Nanobody design against a MORN repeat variant from Methylomagnum ishizawai

Target sequence: MRKKLANITMLLGLMLALPVRAEIWVCDYDGSWSTFGSNNKGKFTWNVFWKSKAGAGWEINGEYTDRYGRSLLDGNCNDHTCKLTQVYHSGELNGKQYFWKGNYTDETIGNAKTVNRFEGTWGATPSAGDGLWRAVATCVRK

Starting nanobody, numbered sequentially along the chain rather than by an antibody scheme: DVQLQASGGGSVQAGGSLRLSCVASQNVSSFALVGWYRQVPGSQRERVALILGDVIKYAGSVEGRFTISRDNAKNSIYLQMNNLKPEDSAVYYCRAMYDGSYWGQGTQVTVSS

Structure prediction before any mutation:
Amino acid sequence: MRKKLANITMLLGLMLALPVRAEIWVCDYDGSWSTFGSNNKGKFTWNVFWKSKAGAGWEINGEYTDRYGRSLLDGNCNDHTCKLTQVYHSGELNGKQYFWKGNYTDETIGNAKTVNRFEGTWGATPSAGDGLWRAVATCVRK
Amino acid sequence: DVQLQASGGGSVQAGGSLRLSCVASQNVSSFALVGWYRQVPGSQRERVALILGDVIKYAGSVEGRFTISRDNAKNSIYLQMNNLKPEDSAVYYCRAMYDGSYWGQGTQVTVSS
């Protein structure tokens, strides 16, 4: 007797029918950026969703504000390393795009609560070679 | 989709008080972050107060004078503003983060010296 592939697929499909919920964290960052070879620097705030992905990766999406305006600062993280794209959508830099790279660490400080810290570089090109940034957040799991 | 409706702004003398309210279209207990922000013309919107899980944070300029709270039964977020100063004059916005980031319309606060 030949076993039908549909029967095996239905058993596997039934085992996979339950949704796997993404793990979501919400973070409130305070940060700063500086520019190599210049006194041009600034502070920023950034509020971020972290959404887990298959393979232990993260998608992050955030609203960023500094003295130049408001931006989306979004990207992906793998193995504690993130690549982010910033696009201003208000203020004097409206429409400008920047690229950020960073590494993060987490410290558990309570039930479903961490401190998250970034260190990295930013720039006008994907190499992100124009300056440094740091940020720190309290994060809570949703 | 989350809808936020802010109210309670107005004009007061320095030293006075106002209470801002923000009514949400769904249960505020599900929001991971709720907060109040303010903006003066020519400046960017700034964080005033927020609740993130069980953590409450205030801007240094308002700490001790402003109190953020939420009332889950009324689906509301409040900002009690005491000992108001002319520097507190701004448009105030409420905010919630749930499955995205949502903003209320602004309510004007004007503090005269």

All structures and outcomes here are computed predictions, and none is measured in an assay.

Candidate 1. If p.Leu33Ser were made in CDR1, binding to the target would be expected to suffer severely. In the starting sequence, Leu33 rests against the target's Val26, a hydrophobic residue on a strand. With serine, the prediction finds no reliable placement for the nanobody. A small polar side chain presumably leaves the valine without a nonpolar partner. The starting design remains the parent sequence.

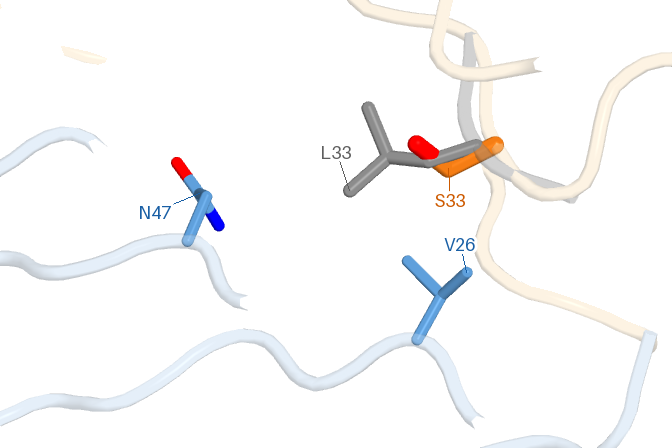
Close-up of p.Leu33Ser laid onto the parent's pose, with the old side chain in gray, the new one in orange and target residues Val26 and Asn47 in blue. Only one of the repeated predictions is pictured each time, with dashes for its possible hydrogen bonds; a bond that most other predictions lack is treated as absent in the text.

Candidate 2. The replacement p.Leu33Phe is predicted to make the nanobody a much looser binder than the parent sequence. Phenylalanine is hydrophobic, like the leucine that touches target Val26, yet the modelled complex is again too uncertain to interpret. Since both a smaller polar residue and a larger aromatic one fare badly, the position seems to need leucine's size and shape as well as its nonpolar character. Leu33 stays.

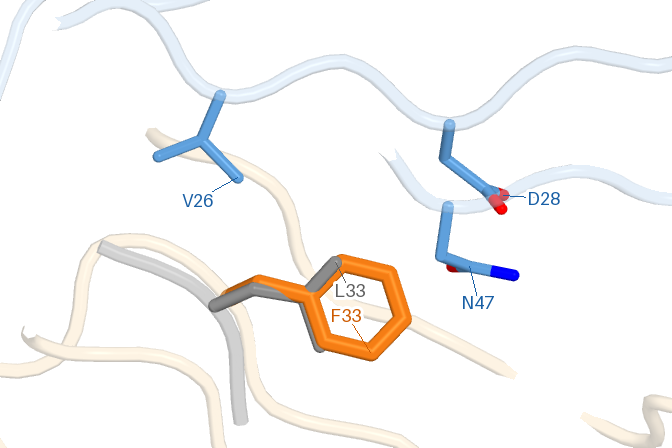
Close-up of p.Leu33Phe with target residues Val26, Asp28 and Asn47.

Candidate 3. The p.Ala32Val variant, also in CDR1, is predicted to bind more strongly. Alanine reaches only Val26 on the target, while valine keeps that contact and extends to Val140 and Lys142. The added methyl groups plausibly fill spare room beside the target's valines and bury more nonpolar surface. This candidate becomes the parent sequence.

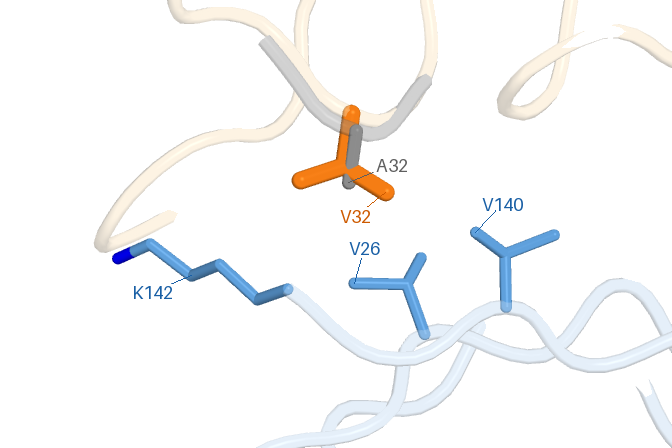
Close-up of p.Ala32Val with target residues Val26, Val140 and Lys142.

Candidate 4. According to the prediction, p.Tyr98Ser in CDR3 makes the nanobody better at holding the target. Tyr98 lies against Lys142, the target's last residue, and makes a backbone hydrogen bond with it. Serine keeps the contact but gives up the bond, and the gains appear in its neighbors. The nanobody's Met97 now reaches target Val48, and its Asp99 meets target Ile24 and forms a salt bridge with Lys142. Removing the bulky ring may let the loop settle more closely against the target. The parent sequence now carries Val32 and Ser98.

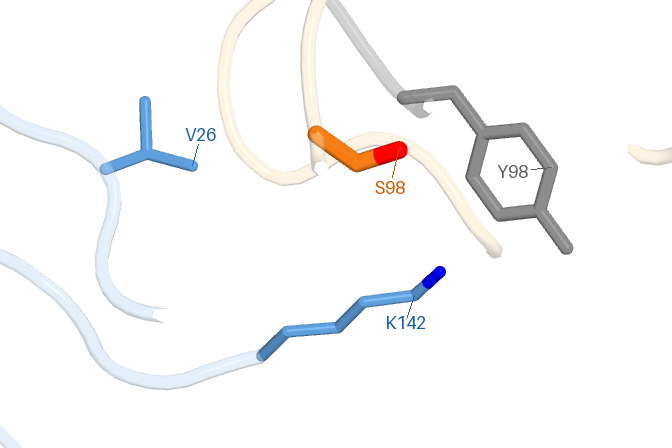
Close-up of p.Tyr98Ser with target residues Val26 and Lys142.

Candidate 5. For p.Arg95His in CDR3, the predicted effect is strongly unfavorable for binding. Arg95 lies along target Asn47, hydrogen-bonds to it and forms a salt bridge with target Glu63. Histidine still touches Asn47 but makes neither polar interaction, probably because it is shorter and mostly uncharged. The salt bridge from the nanobody's Asp99 to Lys142 also disappears, and a contact gained between its Leu50 and target Asp28 does not compensate. Arg95 is kept.

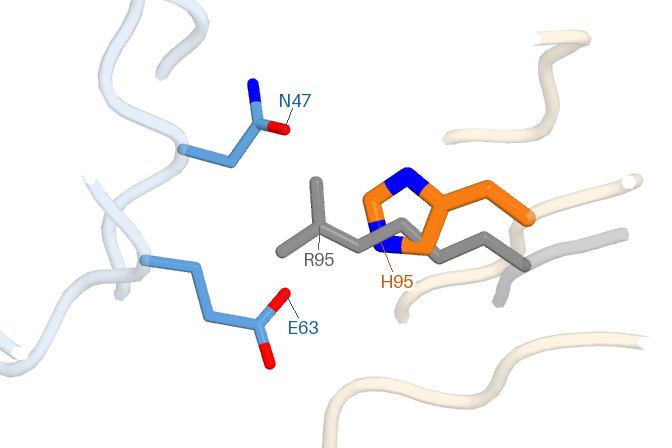
Close-up of p.Arg95His with target residues Asn47 and Glu63.

Candidate 6. If p.Asp99Asn were made in CDR3, binding would be expected to weaken greatly. Asparagine has nearly the shape of aspartate but no charge. It loses both the salt bridge with target Lys142 and the contact with Ile24, and only grazes Phe49 and Lys142. On the nanobody, Met97 also lets go of target Val48, and Ser98 of Lys142. This suggests that the negative charge helps hold the whole stretch of loop in place. The parent sequence is unchanged.

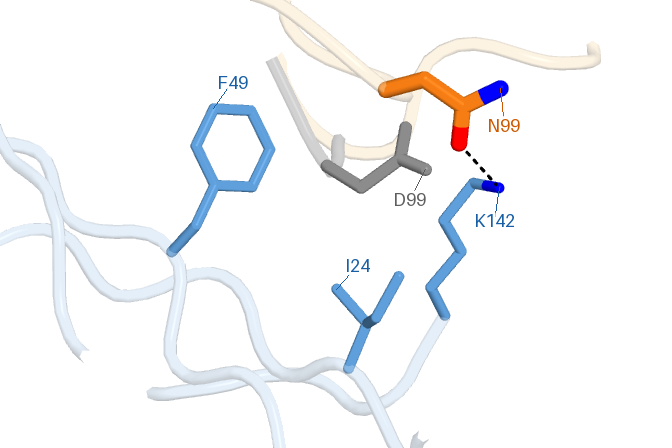
Close-up of p.Asp99Asn with target residues Ile24, Phe49 and Lys142.

Candidate 7. The replacement p.Arg95Leu is predicted to make the nanobody a far looser binder. Leucine can neither hydrogen-bond to target Asn47 through its side chain nor pair with Glu63, and no dependable bound arrangement emerges. Together with the histidine result, this points to a need for arginine's reach and positive charge over this polar part of the target's strands. The replacement is dropped.

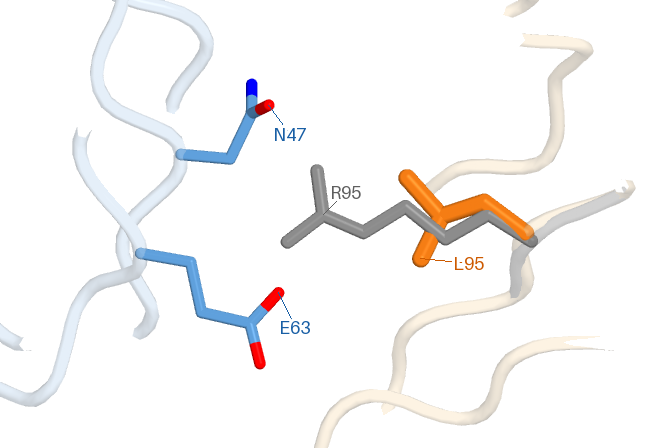
Close-up of p.Arg95Leu laid onto the parent's pose, with target residues Asn47 and Glu63.

Candidate 8. The p.Asp99Trp variant is predicted to bind much less strongly. A large aromatic residue might seem to suit the nearby target residues Ile24 and Phe49, but the model cannot place this variant with any certainty. Tryptophan removes the charge that pairs with Lys142, as asparagine does, and its bulk may be a further burden. Asp99 stays.

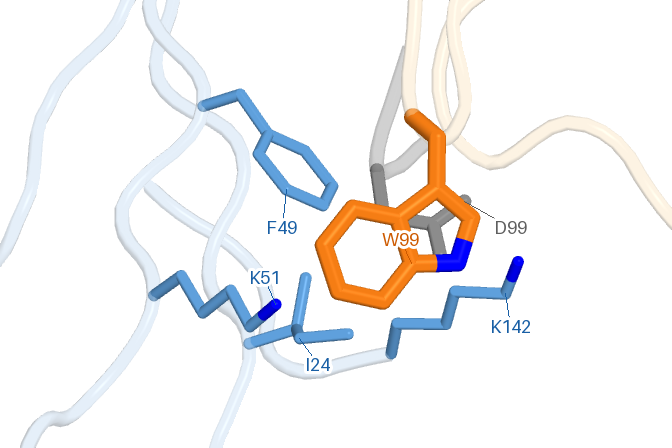
Close-up of p.Asp99Trp with target residues Ile24, Phe49, Lys51 and Lys142.

Candidate 9. According to the prediction, p.Gly100Tyr in CDR3 makes the nanobody far worse at holding the target. Glycine only brushes target Phe49, and tyrosine does no more, so the contacts do not explain the result. One possibility is that the loop needs a backbone conformation that glycine adopts more easily than other residues. Gly100 is kept.

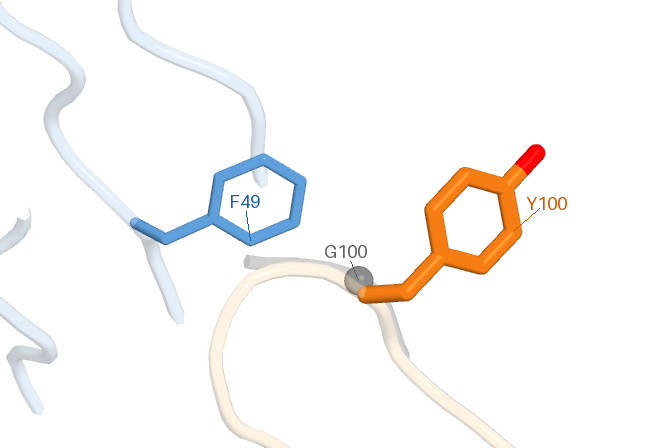
Close-up of p.Gly100Tyr with target residue Phe49.

Candidate 10. For p.Leu52Asn in CDR2, the predicted effect is unfavorable for binding. Leu52 nestles against the target's Val26, Thr138 and Val140. Asparagine still touches Val140 but trades the other packing for hydrogen bonds to the target backbone at Val26 and Thr138, while the nanobody's Leu50 gains a contact with target Asp28. The new bonds apparently do not repay the lost nonpolar contact, perhaps because an amide has to shed water to sit on this patch. The parent sequence keeps Leu52.

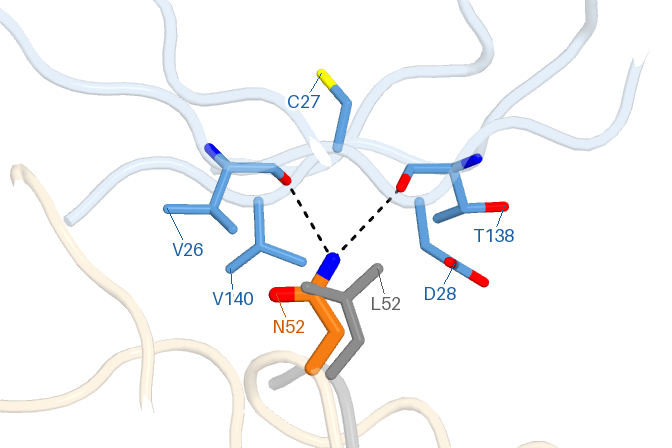
Close-up of p.Leu52Asn with target residues Val26, Thr138 and Val140.

Candidate 11. If p.Asp99Glu were made, binding would be expected to stay about the same. Glutamate keeps the contact with target Ile24, also reaches Phe49 and Lys51, and forms its salt bridge with Lys51 in place of Lys142. Meanwhile the nanobody's Ser101 loses its hydrogen bond to target Glu63. The gains and losses seem to cancel, and an acidic side chain appears able to use either lysine. With no clear advantage to the change, the parent sequence retains Asp99.

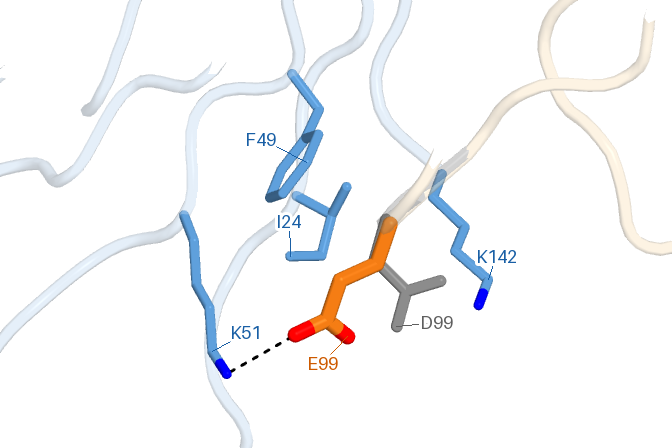
Close-up of p.Asp99Glu with target residues Ile24, Phe49, Lys51 and Lys142.

Candidate 12. The replacement p.Met97Tyr in CDR3 is predicted to make the nanobody a much looser binder. Met97 fits among the target's Val26, Asn47, Val48 and Phe49, whereas the tyrosine variant yields no trustworthy model of the complex. Flexible methionine can follow an uneven surface across neighboring strands, which a rigid ring with a polar tip may be unable to do. Met97 stays.

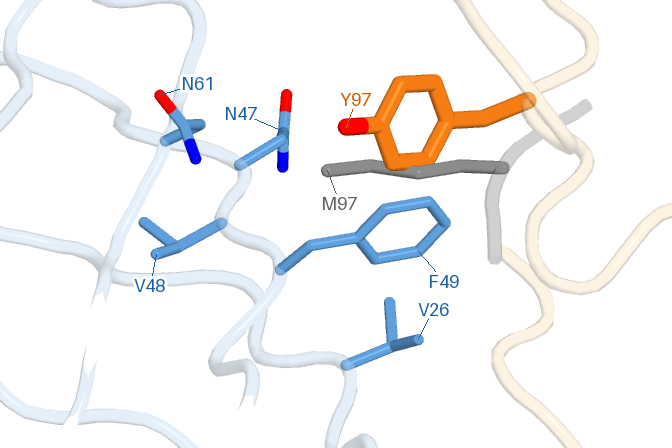
Close-up of p.Met97Tyr with target residues Val26, Asn47, Val48 and Phe49.

Candidate 13. The p.Asp99Val variant is predicted to bind far less strongly. Valine makes nonpolar contact with target Ile24 and Phe49 but cannot form a salt bridge. The nanobody's Met97 also loses touch with target Val26, and its Ser101 no longer hydrogen-bonds to Glu63. Asparagine, tryptophan and valine differ widely in size and polarity yet all fare badly here, while glutamate is tolerated, so negative charge is the likeliest requirement. The parent sequence is unchanged.

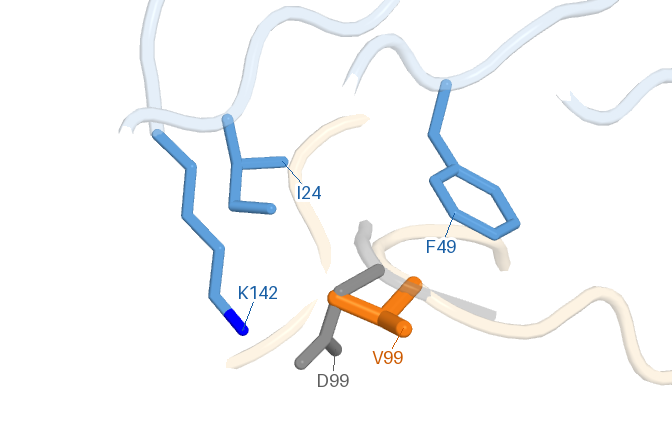
Close-up of p.Asp99Val with target residues Ile24, Phe49 and Lys142.

Candidate 14. According to the prediction, p.Leu52Pro makes the nanobody much worse at holding the target. The leucine's contacts with target Val26, Thr138 and Val140 give way to a complex with no well-defined arrangement. Proline is nonpolar, but it has less reach, constrains the backbone and lacks an amide hydrogen. It may therefore distort CDR2 as well as uncover the patch, which would fit a larger predicted loss than with asparagine. Leu52 is kept.

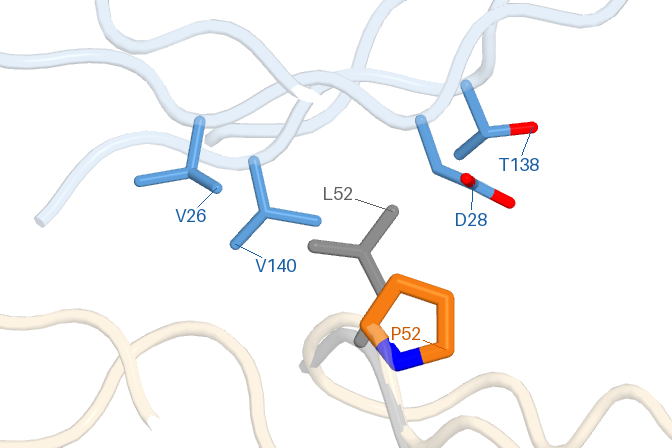
Close-up of p.Leu52Pro laid onto the parent's pose, with target residues Val26, Asp28, Thr138 and Val140.

Candidate 15. For p.Gly53Tyr in CDR2, the predicted effect is strongly unfavorable for binding. Gly53 makes only glancing contact with target Val140, and with tyrosine the nanobody's position on the target becomes uncertain. So slight a contact says little about the cause, though the ring may crowd the interface or disturb a turn that depends on glycine. The replacement is dropped.

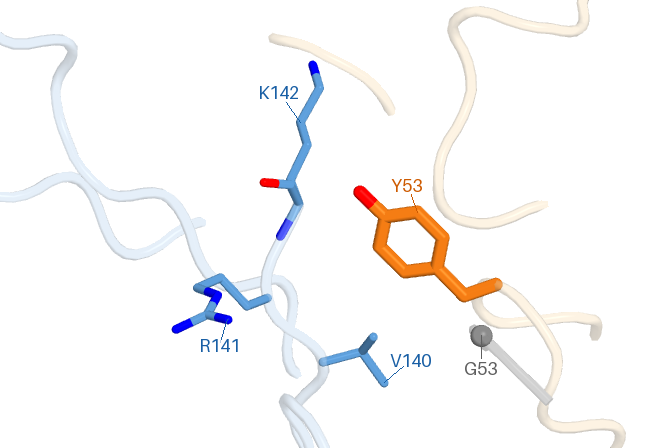
Close-up of p.Gly53Tyr with target residues Val140, Arg141 and Lys142.

The best design overall is candidate 4, which combines p.Ala32Val and p.Tyr98Ser. It is predicted to bind far better than the starting nanobody, and its interface is modelled with confidence.

Final sequence: DVQLQASGGGSVQAGGSLRLSCVASQNVSSFVLVGWYRQVPGSQRERVALILGDVIKYAGSVEGRFTISRDNAKNSIYLQMNNLKPEDSAVYYCRAMSDGSYWGQGTQVTVSS

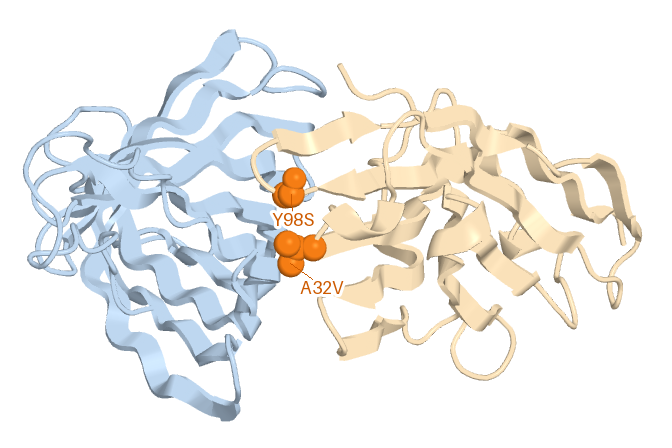
The whole final complex, with the target in pale blue, the nanobody in pale orange and the side chains changed by p.Ala32Val and p.Tyr98Ser as orange spheres.

On this target, the predictions favor medium-sized nonpolar side chains over the strand surface around Val26 and Val140. The nanobody supplies these with Val32, Leu33 and Leu52, and with a flexible Met97 that extends toward target Phe49. Beside that patch they favor matched charges: arginine at nanobody position 95 for target Asn47 and Glu63, and aspartate or glutamate at 99 for target Lys142 or Lys51. Serine is preferred to tyrosine at 98, apparently because it lets its neighbors engage.

Other polar contacts in the final model are untested by replacement. The nanobody's Arg47 pairs with target Asp28 and Asp30, its Lys57 with Asp28, and its Asp54 with Lys113. Its Tyr37 hydrogen-bonds to target Asn47, and its Ser101 and Trp103 to Glu63.

In the nanobody, the predictions argue against polar substitutes for the leucines at 33 and 52, proline at 52, and loss of the charge at 95 or 99. They also disfavor the aromatic rings tried at 33, 97 and 99 and in place of the glycines at 53 and 100, so added bulk is best kept modest, as it is at position 32.